Designing a minibinder against a UspA domain-containing protein

A tyrosine on one of the target's helices lies in the middle of this site, between a hydrophobic loop and a stretch of helix bearing isoleucine, phenylalanine and lysines. The target is a UspA domain-containing protein from the TACK group, and the 64-residue binder meets it with two helices. All structures and binding effects described here are computed predictions, not measurements.

Target sequence: MKKSLYMNILVPLDGSKYSEKALIHACEMAKNYQSRLILVYVVEKSIPINLLDRKEYLEILRKFGNKVLTKGKETATKRGVDSKIVMKEGNVSSEIIKLAKKEQCNMIIVGSKGLGSAARLFLGSVSNKLANNSTCSILIVK

Starting binder: MSQVEKIKSRLEAIKKNMLEEKGNDEAKLTPEEKKELKSIKRMIKRVDKFIKENPDELDKLDEQ

In silico complex, binder last:
């Protein structure tokens, strides 16, 4: 019996071009290893006190996240790859690490930066934290 | 980057993403998307006002 080392691959998405590149790379790996993708969007819940309507702001993030996940699933399906979409709310890197354990993911494939990241940064805060704190393999796509 | 600046950057990026999908043509947005865009613009305007009115707060928050 042929067993893939990467049966479940977690792909954090945030709507950025960086996460889109990571997804394409993950689709290629999933085809080669007959892996399933878990696509996750994390709604970051930190918000300044009383600056914005909290409900309105989080609703915008949730709608955007659903759109990002739906598009990600469509991309995976068009490329012949099985995928599951998941939305989480909380600290971004913590939720990703917890989900990777829960889904028994062997690898996390993540973009080097996120939505709204400064162009001069070499590596965004989420990818950096995943590299330092995750217990499974991390592939950072540039 | 301060928490307020991160929120602005995120809202601007969401706005940009929404518009780029439509060739930067707002007329191609659905009624729901137009409502979302109006909400995003309002929030960005409120965050911009806060930043302009509280520059000393941002200098304190720029430390890591």
């Amino acid at each position: 019996m042929k067993k893939s080392l990467y049966m479940n691959i977690l792909v954090p998405l945030d709507g950025s071009k960086y996460s889109e590149k990571a997804l394409i790379h993950a689709c290629e790996m999933a085809k080669n290893y007959q892996s399933r993708l878990i696509l996750v969007y994390v709604v970051e819940k930190s918000i300044p006190i009383n600056l914005l309507d909290r409900k309105e702001y989080l609703e915008i993030l949730r709608k955007f996240g659903n759109k990002v996940l739906t598009k990600g699933k469509e991309t995976a399906t068009k490329r012949g790859v099985d995928s599951k979409i998941v939305m989480k709310e909380g600290n971004v890197s913590s939720e990703i690490i917890k989900l990777a354990k829960k889904e028994q993911c062997n690898m996390i494939i993540v973009g080097s930066k996120g939505l709204g990241s400064a162009a001069r940064l070499f590596l965004g805060s989420v990818s950096n934290k995943l590299a330092n704190n995750s217990t499974c393999s991390i592939l950072i796509v540039k | 980057m301060s928490q307020v600046e991160k929120i602005k950057s995120r809202l601007e990026a969401i706005k940009k993403n929404m518009l780029e999908e439509k060739g930067n043509d707002e007329a191609k947005l659905t009624p729901e998307e137009k409502k979302e865009l109006k909400s995003i613009k309002r929030m960005i305007k409120r965050v911009d006002k806060f930043i302009k009115e509280n520059p000393d707060e941002l200098d304190k928050l720029d430390e890591q």

Each candidate adds mutations to the parent, the best design up to that point, and is compared with it.

1. Is the Val4→Glu, Arg46→Ala candidate predicted to bind better or worse than the parent? Result: Neither; it is about the same. On the binder's first helix, Glu4 keeps valine's contact with target Leu51 and adds Pro48. On the second, Ala46 gives up arginine's hydrogen bond to the target's Leu51 backbone and only grazes Leu51 and Leu52. That bond may be dispensable, or the changes may cancel. The parent stays.

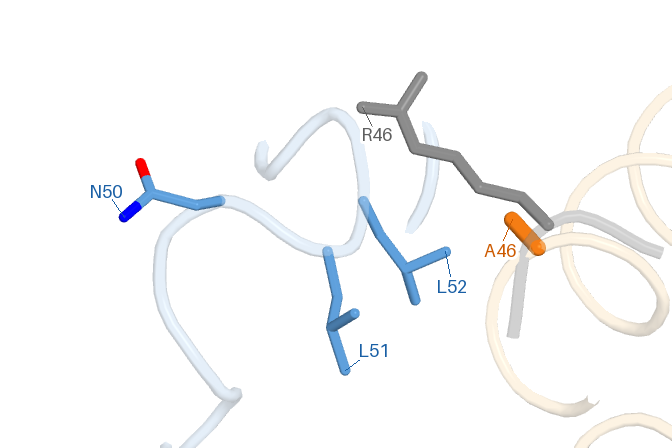
Arg46→Ala beside target Asn50, Leu51 and Leu52, with the old side chain gray, the new one orange and target residues blue. Throughout, dashed lines are the polar contacts of just the one model drawn; the text goes by what most predictions agree on, which may be fewer bonds.

2. Does the Gln3→Leu, Ala13→Phe candidate bind less well in the model? Result: No, it is predicted to bind better. Both mutations lie on the first helix. Gln3 only brushes target Ser46, Ile47 and Pro48, whereas Leu3 settles against all three. Phe13 keeps alanine's contact with target Leu115 and adds Gly15 and Phe64. Each probably buries more nonpolar surface, though their shares cannot be separated. This candidate becomes the parent.

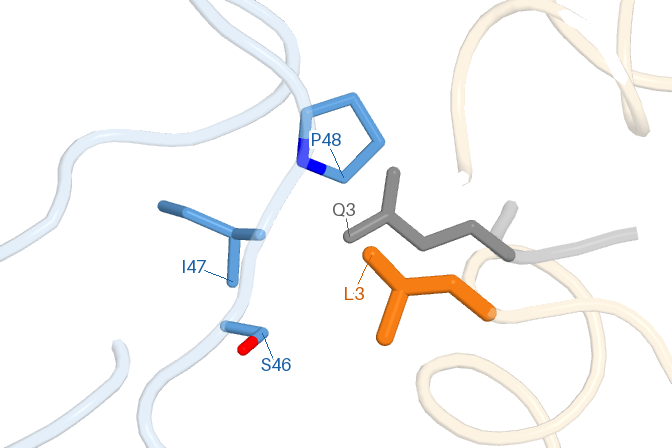
Gln3→Leu with target Ser46, Ile47 and Pro48.

3. Would adopting Val4→Ile and Met43→Arg improve predicted binding? Result: No, it is a large setback. Ile4 adds target Pro48 to its Leu51 contact. Met43, on the second helix, lies against target Leu52, Tyr57 and Ile60; arginine keeps Leu52 but trades the other two for a salt bridge with Glu56. An exposed charge pair is probably poor compensation for that hydrophobic packing.

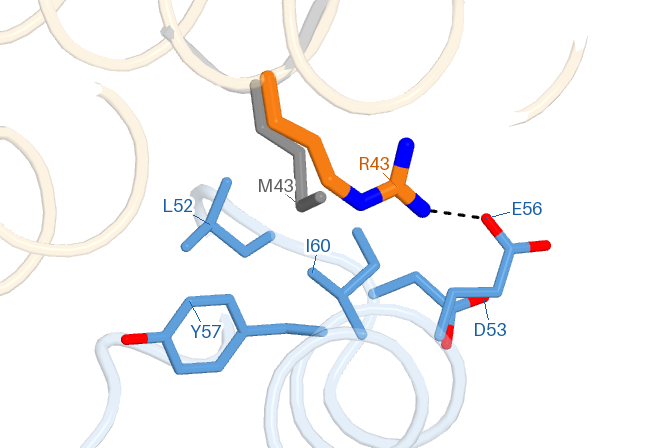
Met43→Arg with target Leu52, Asp53, Glu56, Tyr57 and Ile60.

4. Do Ile7→Tyr and Arg46→Phe raise predicted binding? Result: No, it falls sharply. Ile7, on the first helix, touches target Ile47 and Tyr57. Tyrosine adds Glu44, Ser46 and Pro48, with a hydrogen bond to the Ser46 backbone, but binder Leu3 loses its hold on Ser46 and Ile47. Phe46 rests on target Ile49 and Leu51 without arginine's backbone hydrogen bonds. The ring at 7 may win its contacts by crowding a neighbor.

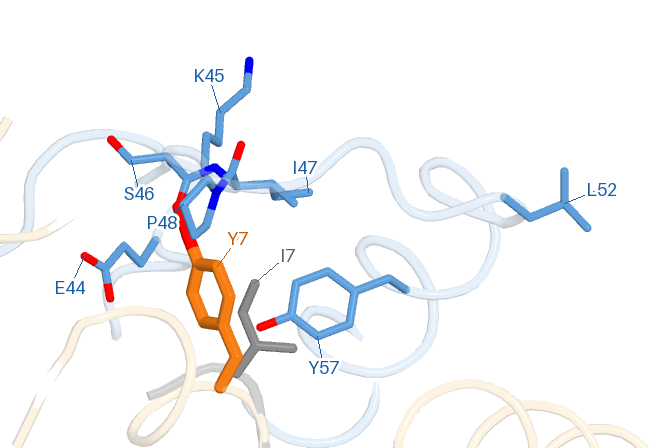
Ile7→Tyr with target Glu44, Ser46, Ile47, Pro48 and Tyr57.

5. Is predicted binding better or worse with Leu11→Ala and Arg46→Gln? Result: Worse; it drops. Leu11, on the first helix, leans on target Tyr57, and alanine makes no lasting contact. Gln46 keeps target Leu52 but loses the hydrogen bonds to the Asn50 and Leu51 backbone. Since candidate 1 tolerates losing Arg46, the gap beside Tyr57 is the likelier cause.

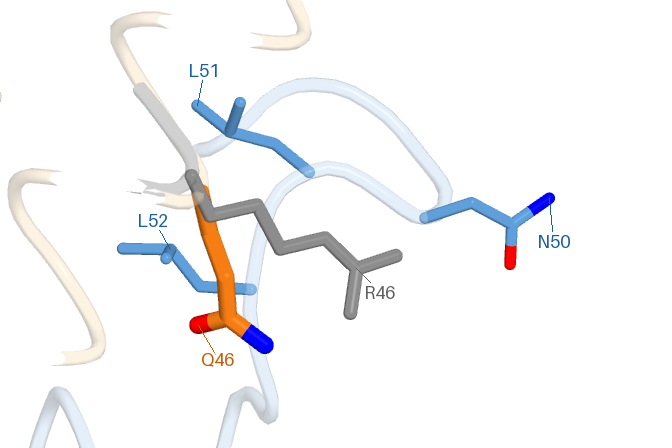
Arg46→Gln with target Asn50, Leu51 and Leu52.

6. Is the Leu11→Trp, Glu36→Ala candidate expected to bind less well than the parent? Result: Yes, far less well. The model cannot place this binder reliably, so its new contacts are unknown. Tryptophan may be too bulky for leucine's place against target Tyr57. Alanine, on the second helix, also removes the side chain that touches target Ile60 and pairs with Lys63.

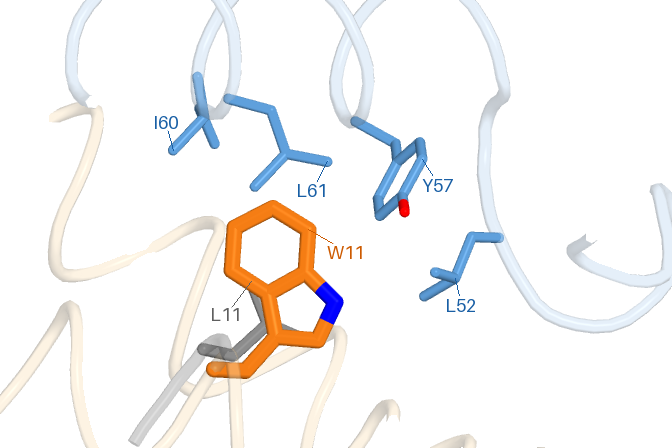
Leu11→Trp with target Leu52, Tyr57, Ile60 and Leu61.

7. Would switching to Ile7→Thr and Arg46→Tyr improve the computed binding? Result: No, it is a lateral change. The smaller Thr7 keeps target Tyr57 and exchanges Ile47 for Pro48. Tyr46 holds only target Leu52. Binder Val4 leaves target Leu51, while Leu61 in the binder's tail picks it up and forms a backbone hydrogen bond with target Ile49. Gains and losses seem to balance, and the parent stays.

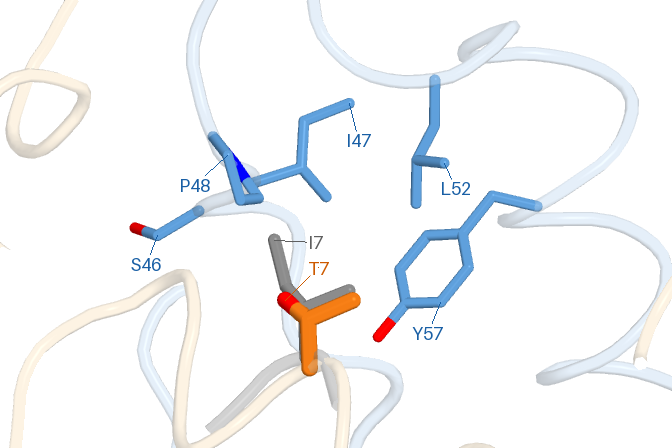
Ile7→Thr with target Ser46, Ile47, Pro48, Leu52 and Tyr57.

8. Do Arg46→Lys and Leu61→Met make the binder bind better in the model? Result: No, predicted binding stays about the same. Lys46 retains the charge and the contact with target Leu52, but not the backbone hydrogen bonds. In the binder's tail, Met61 loses leucine's contact with target Pro48, while binder Met1 gains one with Gly116. Arginine again looks replaceable at 46.

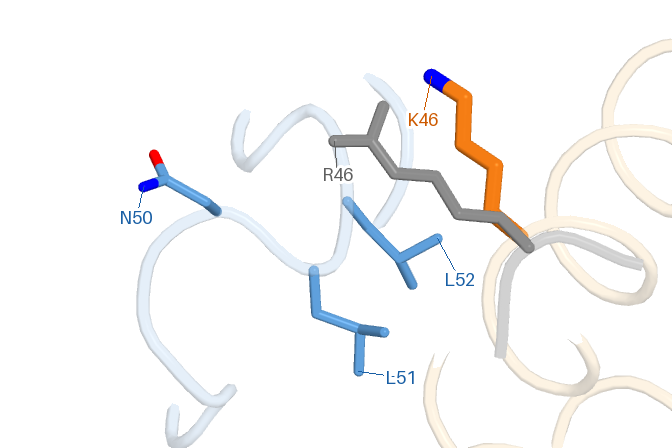
Arg46→Lys with target Asn50, Leu51 and Leu52.

9. With Ile7→Thr and Asn17→Tyr, is predicted binding better or worse? Result: Better; it improves. Thr7 and the binder's tail shift as in candidate 7. Further along the first helix, Tyr17 gives up asparagine's hydrogen bond to target Lys67 and keeps the contact with Phe64, now through an aromatic ring. Pairing two rings may explain the gain, since Thr7 brings none alongside Tyr46, but neither mutation is tested alone. Both pass into the new parent.

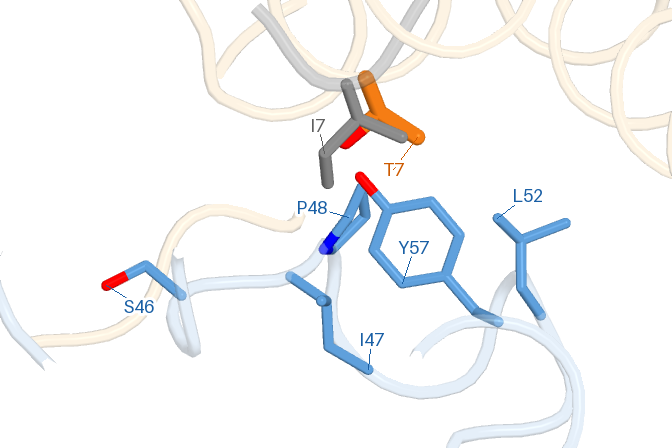
Ile7→Thr beside target Ser46, Ile47, Pro48, Leu52 and Tyr57.

10. Does the Leu11→Glu, Ser39→Asp candidate bind less well in the prediction? Result: Yes, much less well. No dependable arrangement of the complex emerges, so the explanation rests on chemistry. Glu11 would bring a charge where leucine covers target Tyr57. On the second helix, Asp39 would replace serine's hydrogen bond to target Glu56 with a repelling negative charge. Either could be damaging.

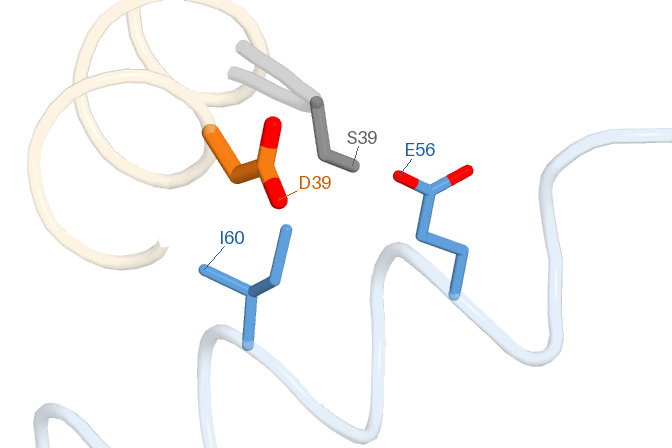
Ser39→Asp with target Glu56 and Ile60.

11. Would Glu36→Tyr and Arg42→Lys be a predicted improvement on the parent? Result: No, the move is sideways. Tyr36 loses the salt bridge to target Lys63, but lies against Lys63 and Ile60 and hydrogen-bonds to the Ile60 backbone. Lys42, also on the second helix, fails to keep arginine's salt bridge with target Glu56. These bridges may be worth little, or the new packing may offset them.

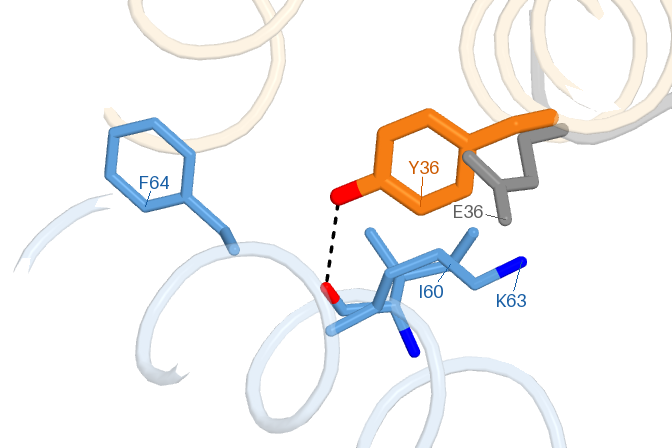
Glu36→Tyr with target Ile60, Lys63 and Phe64.

12. Do Leu3→Phe and Asp62→Lys strengthen predicted binding? Result: No, they weaken it. Phe3 meets the same target residues as leucine, Ser46, Ile47 and Pro48, while binder Val4 loses Pro48. In the tail, position 62 only skims the target loop with either charge. The rigid ring may fit this loop less well, though the contacts do not clearly explain the drop.

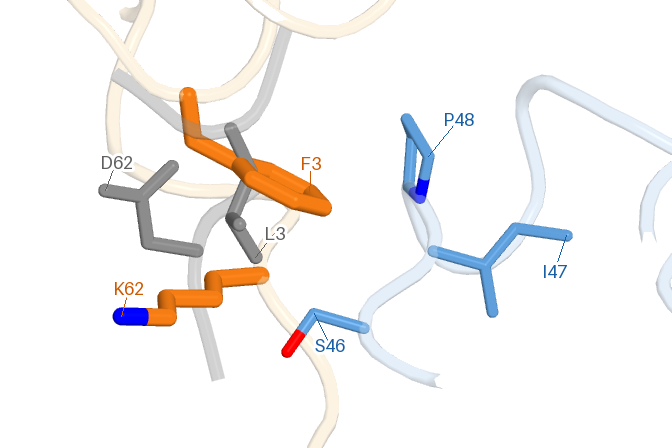
Leu3→Phe and Asp62→Lys, with target Ser46, Ile47 and Pro48.

13. Is the Leu11→Tyr, Arg42→Met candidate expected to bind better or worse? Result: Worse, by a wide margin. Tyr11 keeps target Tyr57 and adds Ile60, but binder Thr7 and Met43 both lose Tyr57. Met42 gives up the bridge to target Glu56, a loss that candidate 11 tolerates. This suggests that the larger side chain at 11 disrupts the group packed around Tyr57.

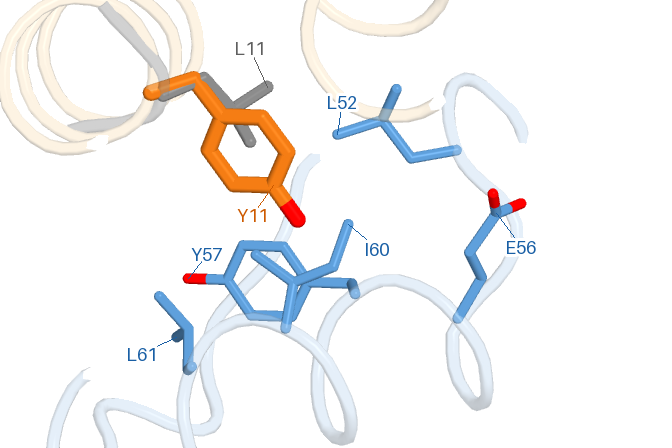
Leu11→Tyr with target Leu52, Glu56, Tyr57, Ile60 and Leu61.

14. Is the Thr7→Asn, Met43→His candidate predicted to bind less well? Result: Yes, less well. Asn7 hydrogen-bonds to target Tyr57 and swaps Pro48 for Leu52. His43 keeps target Leu52, touches Glu56 and bonds to the Asp53 backbone, but leaves Tyr57 and Ile60. As with Arg43, new polar contacts apparently fail to replace methionine's packing, although Asn7 may contribute.

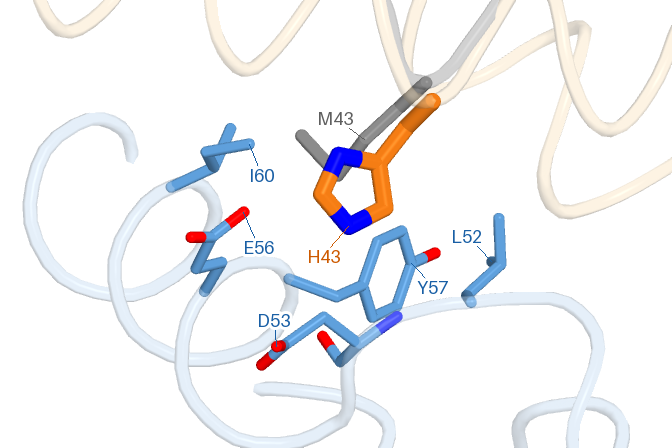
Met43→His with target Leu52, Asp53, Glu56, Tyr57 and Ile60.

15. Would taking on Glu21→Gln and Glu36→Arg improve modelled binding? Result: No, it remains level. Gln21, on the first helix, loses the salt bridge to target Lys67. Arg36 leaves target Ile60 and puts a positive charge beside Lys63, where glutamate forms a bridge. These charge pairs seem to count for little, perhaps because water screens them.

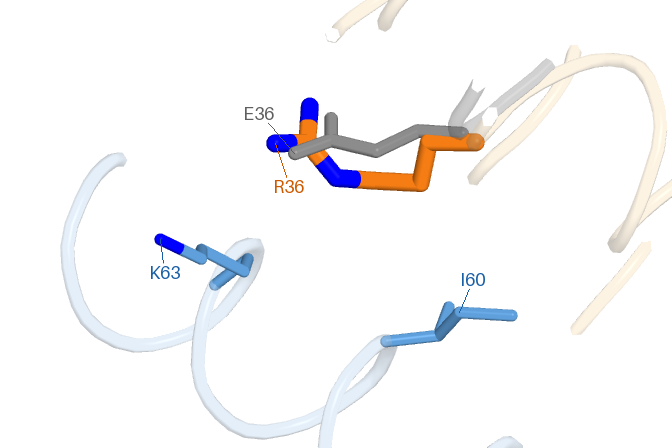
Glu36→Arg with target Ile60 and Lys63.

16. Do Leu3→Phe and Glu21→Arg increase predicted binding? Result: No, it declines. Phe3 again keeps leucine's partners, but the binder's Leu61 lets go of target Pro48, Ile49 and Leu51. Arg21 loses the bridge to target Lys67 and approaches the like-charged Lys71. Phe3 is shared with candidate 12, which makes it suspect, though repulsion may add to the loss.

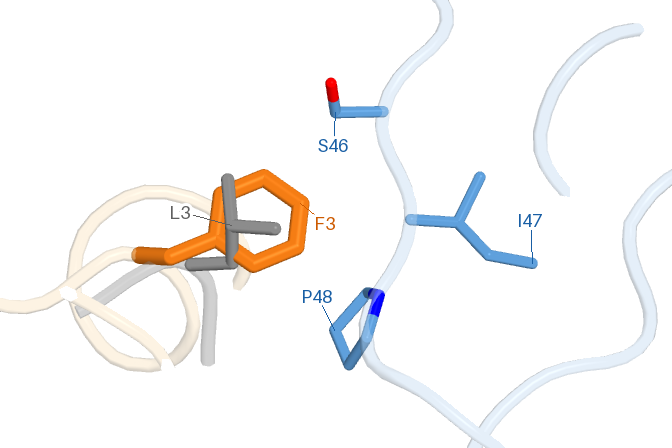
Leu3→Phe with target Ser46, Ile47 and Pro48.

17. Do Ile14→Val and Glu32→Asp leave predicted binding better or worse? Result: Neither; it is about the same. Both shorten a side chain by one carbon. Val14, on the first helix, keeps target Phe64 but no longer reaches Ile60. Asp32, on the second, drops the salt bridge to target Lys63. Neither lost contact appears essential.

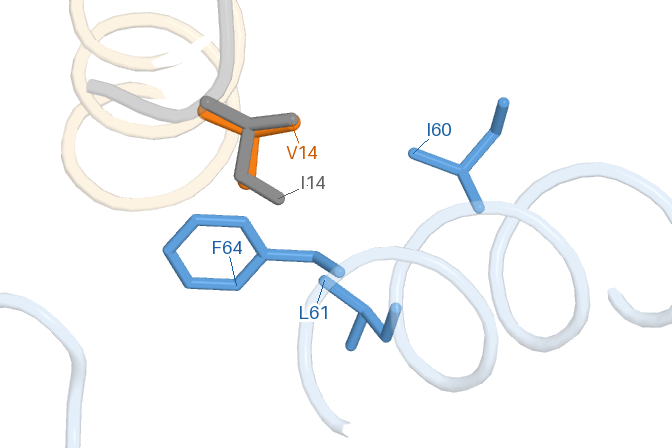
Ile14→Val with target Ile60, Leu61 and Phe64.

18. Is the Arg10→Leu, Glu63→Asn candidate expected to bind less well than the parent? Result: No, about as well. Leu10, on the first helix, keeps arginine's contact with target Leu61 but loses Glu44 and the hydrogen bond to Tyr57. Asn63, in the binder's tail, no longer touches target Ile49. Nonpolar contact may be enough at position 10. The parent stays.

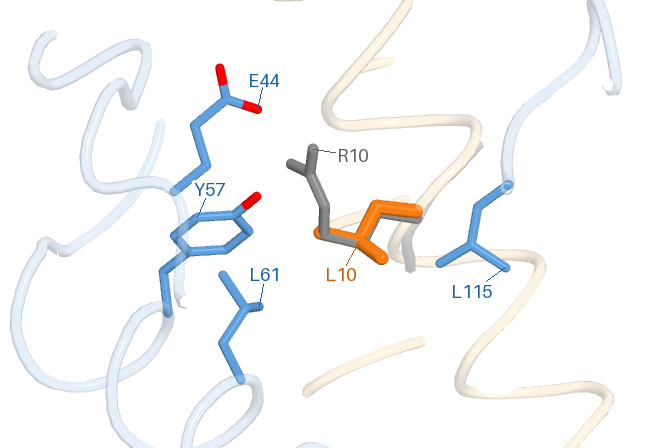
Arg10→Leu with target Glu44, Tyr57, Leu61 and Leu115.

The best design overall is candidate 9, which carries Gln3→Leu, Ile7→Thr, Ala13→Phe and Asn17→Tyr. It is predicted to bind better than the starting design, and its interface is modelled with confidence.

Final binder: MSLVEKTKSRLEFIKKYMLEEKGNDEAKLTPEEKKELKSIKRMIKRVDKFIKENPDELDKLDEQ

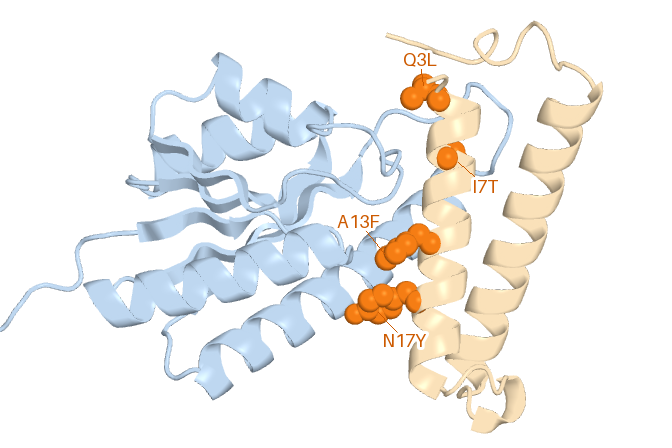
The whole final complex, with the target pale blue, the binder pale orange and side chains that differ from the start as orange spheres.

What this target wants from a binder

The predictions favor closely fitted hydrophobic packing around target Tyr57, supplied chiefly by binder Leu11 and Met43, with Met43 also covering target Leu52 and Ile60. Every candidate that makes position 11 smaller, bulkier or charged, or position 43 polar, fares worse, although each also carries a second mutation.

On either side of this core, the predictions favor leucine at binder position 3 against the target's Ser46 to Pro48 loop, a compact threonine or isoleucine at 7, and aromatic rings at 13 and 17 against target Phe64. They disfavor candidates with rings at 3 or 7, and an acid at 39 facing target Glu56 is a plausible hazard.

Binder positions 10, 14, 32, 36 and 46 accept some substitution, and the salt bridges to target Glu56, Lys63 and Lys67 can each be lost with little predicted cost. Avoid giving up the packing around Tyr57 to gain another salt bridge or hydrogen bond.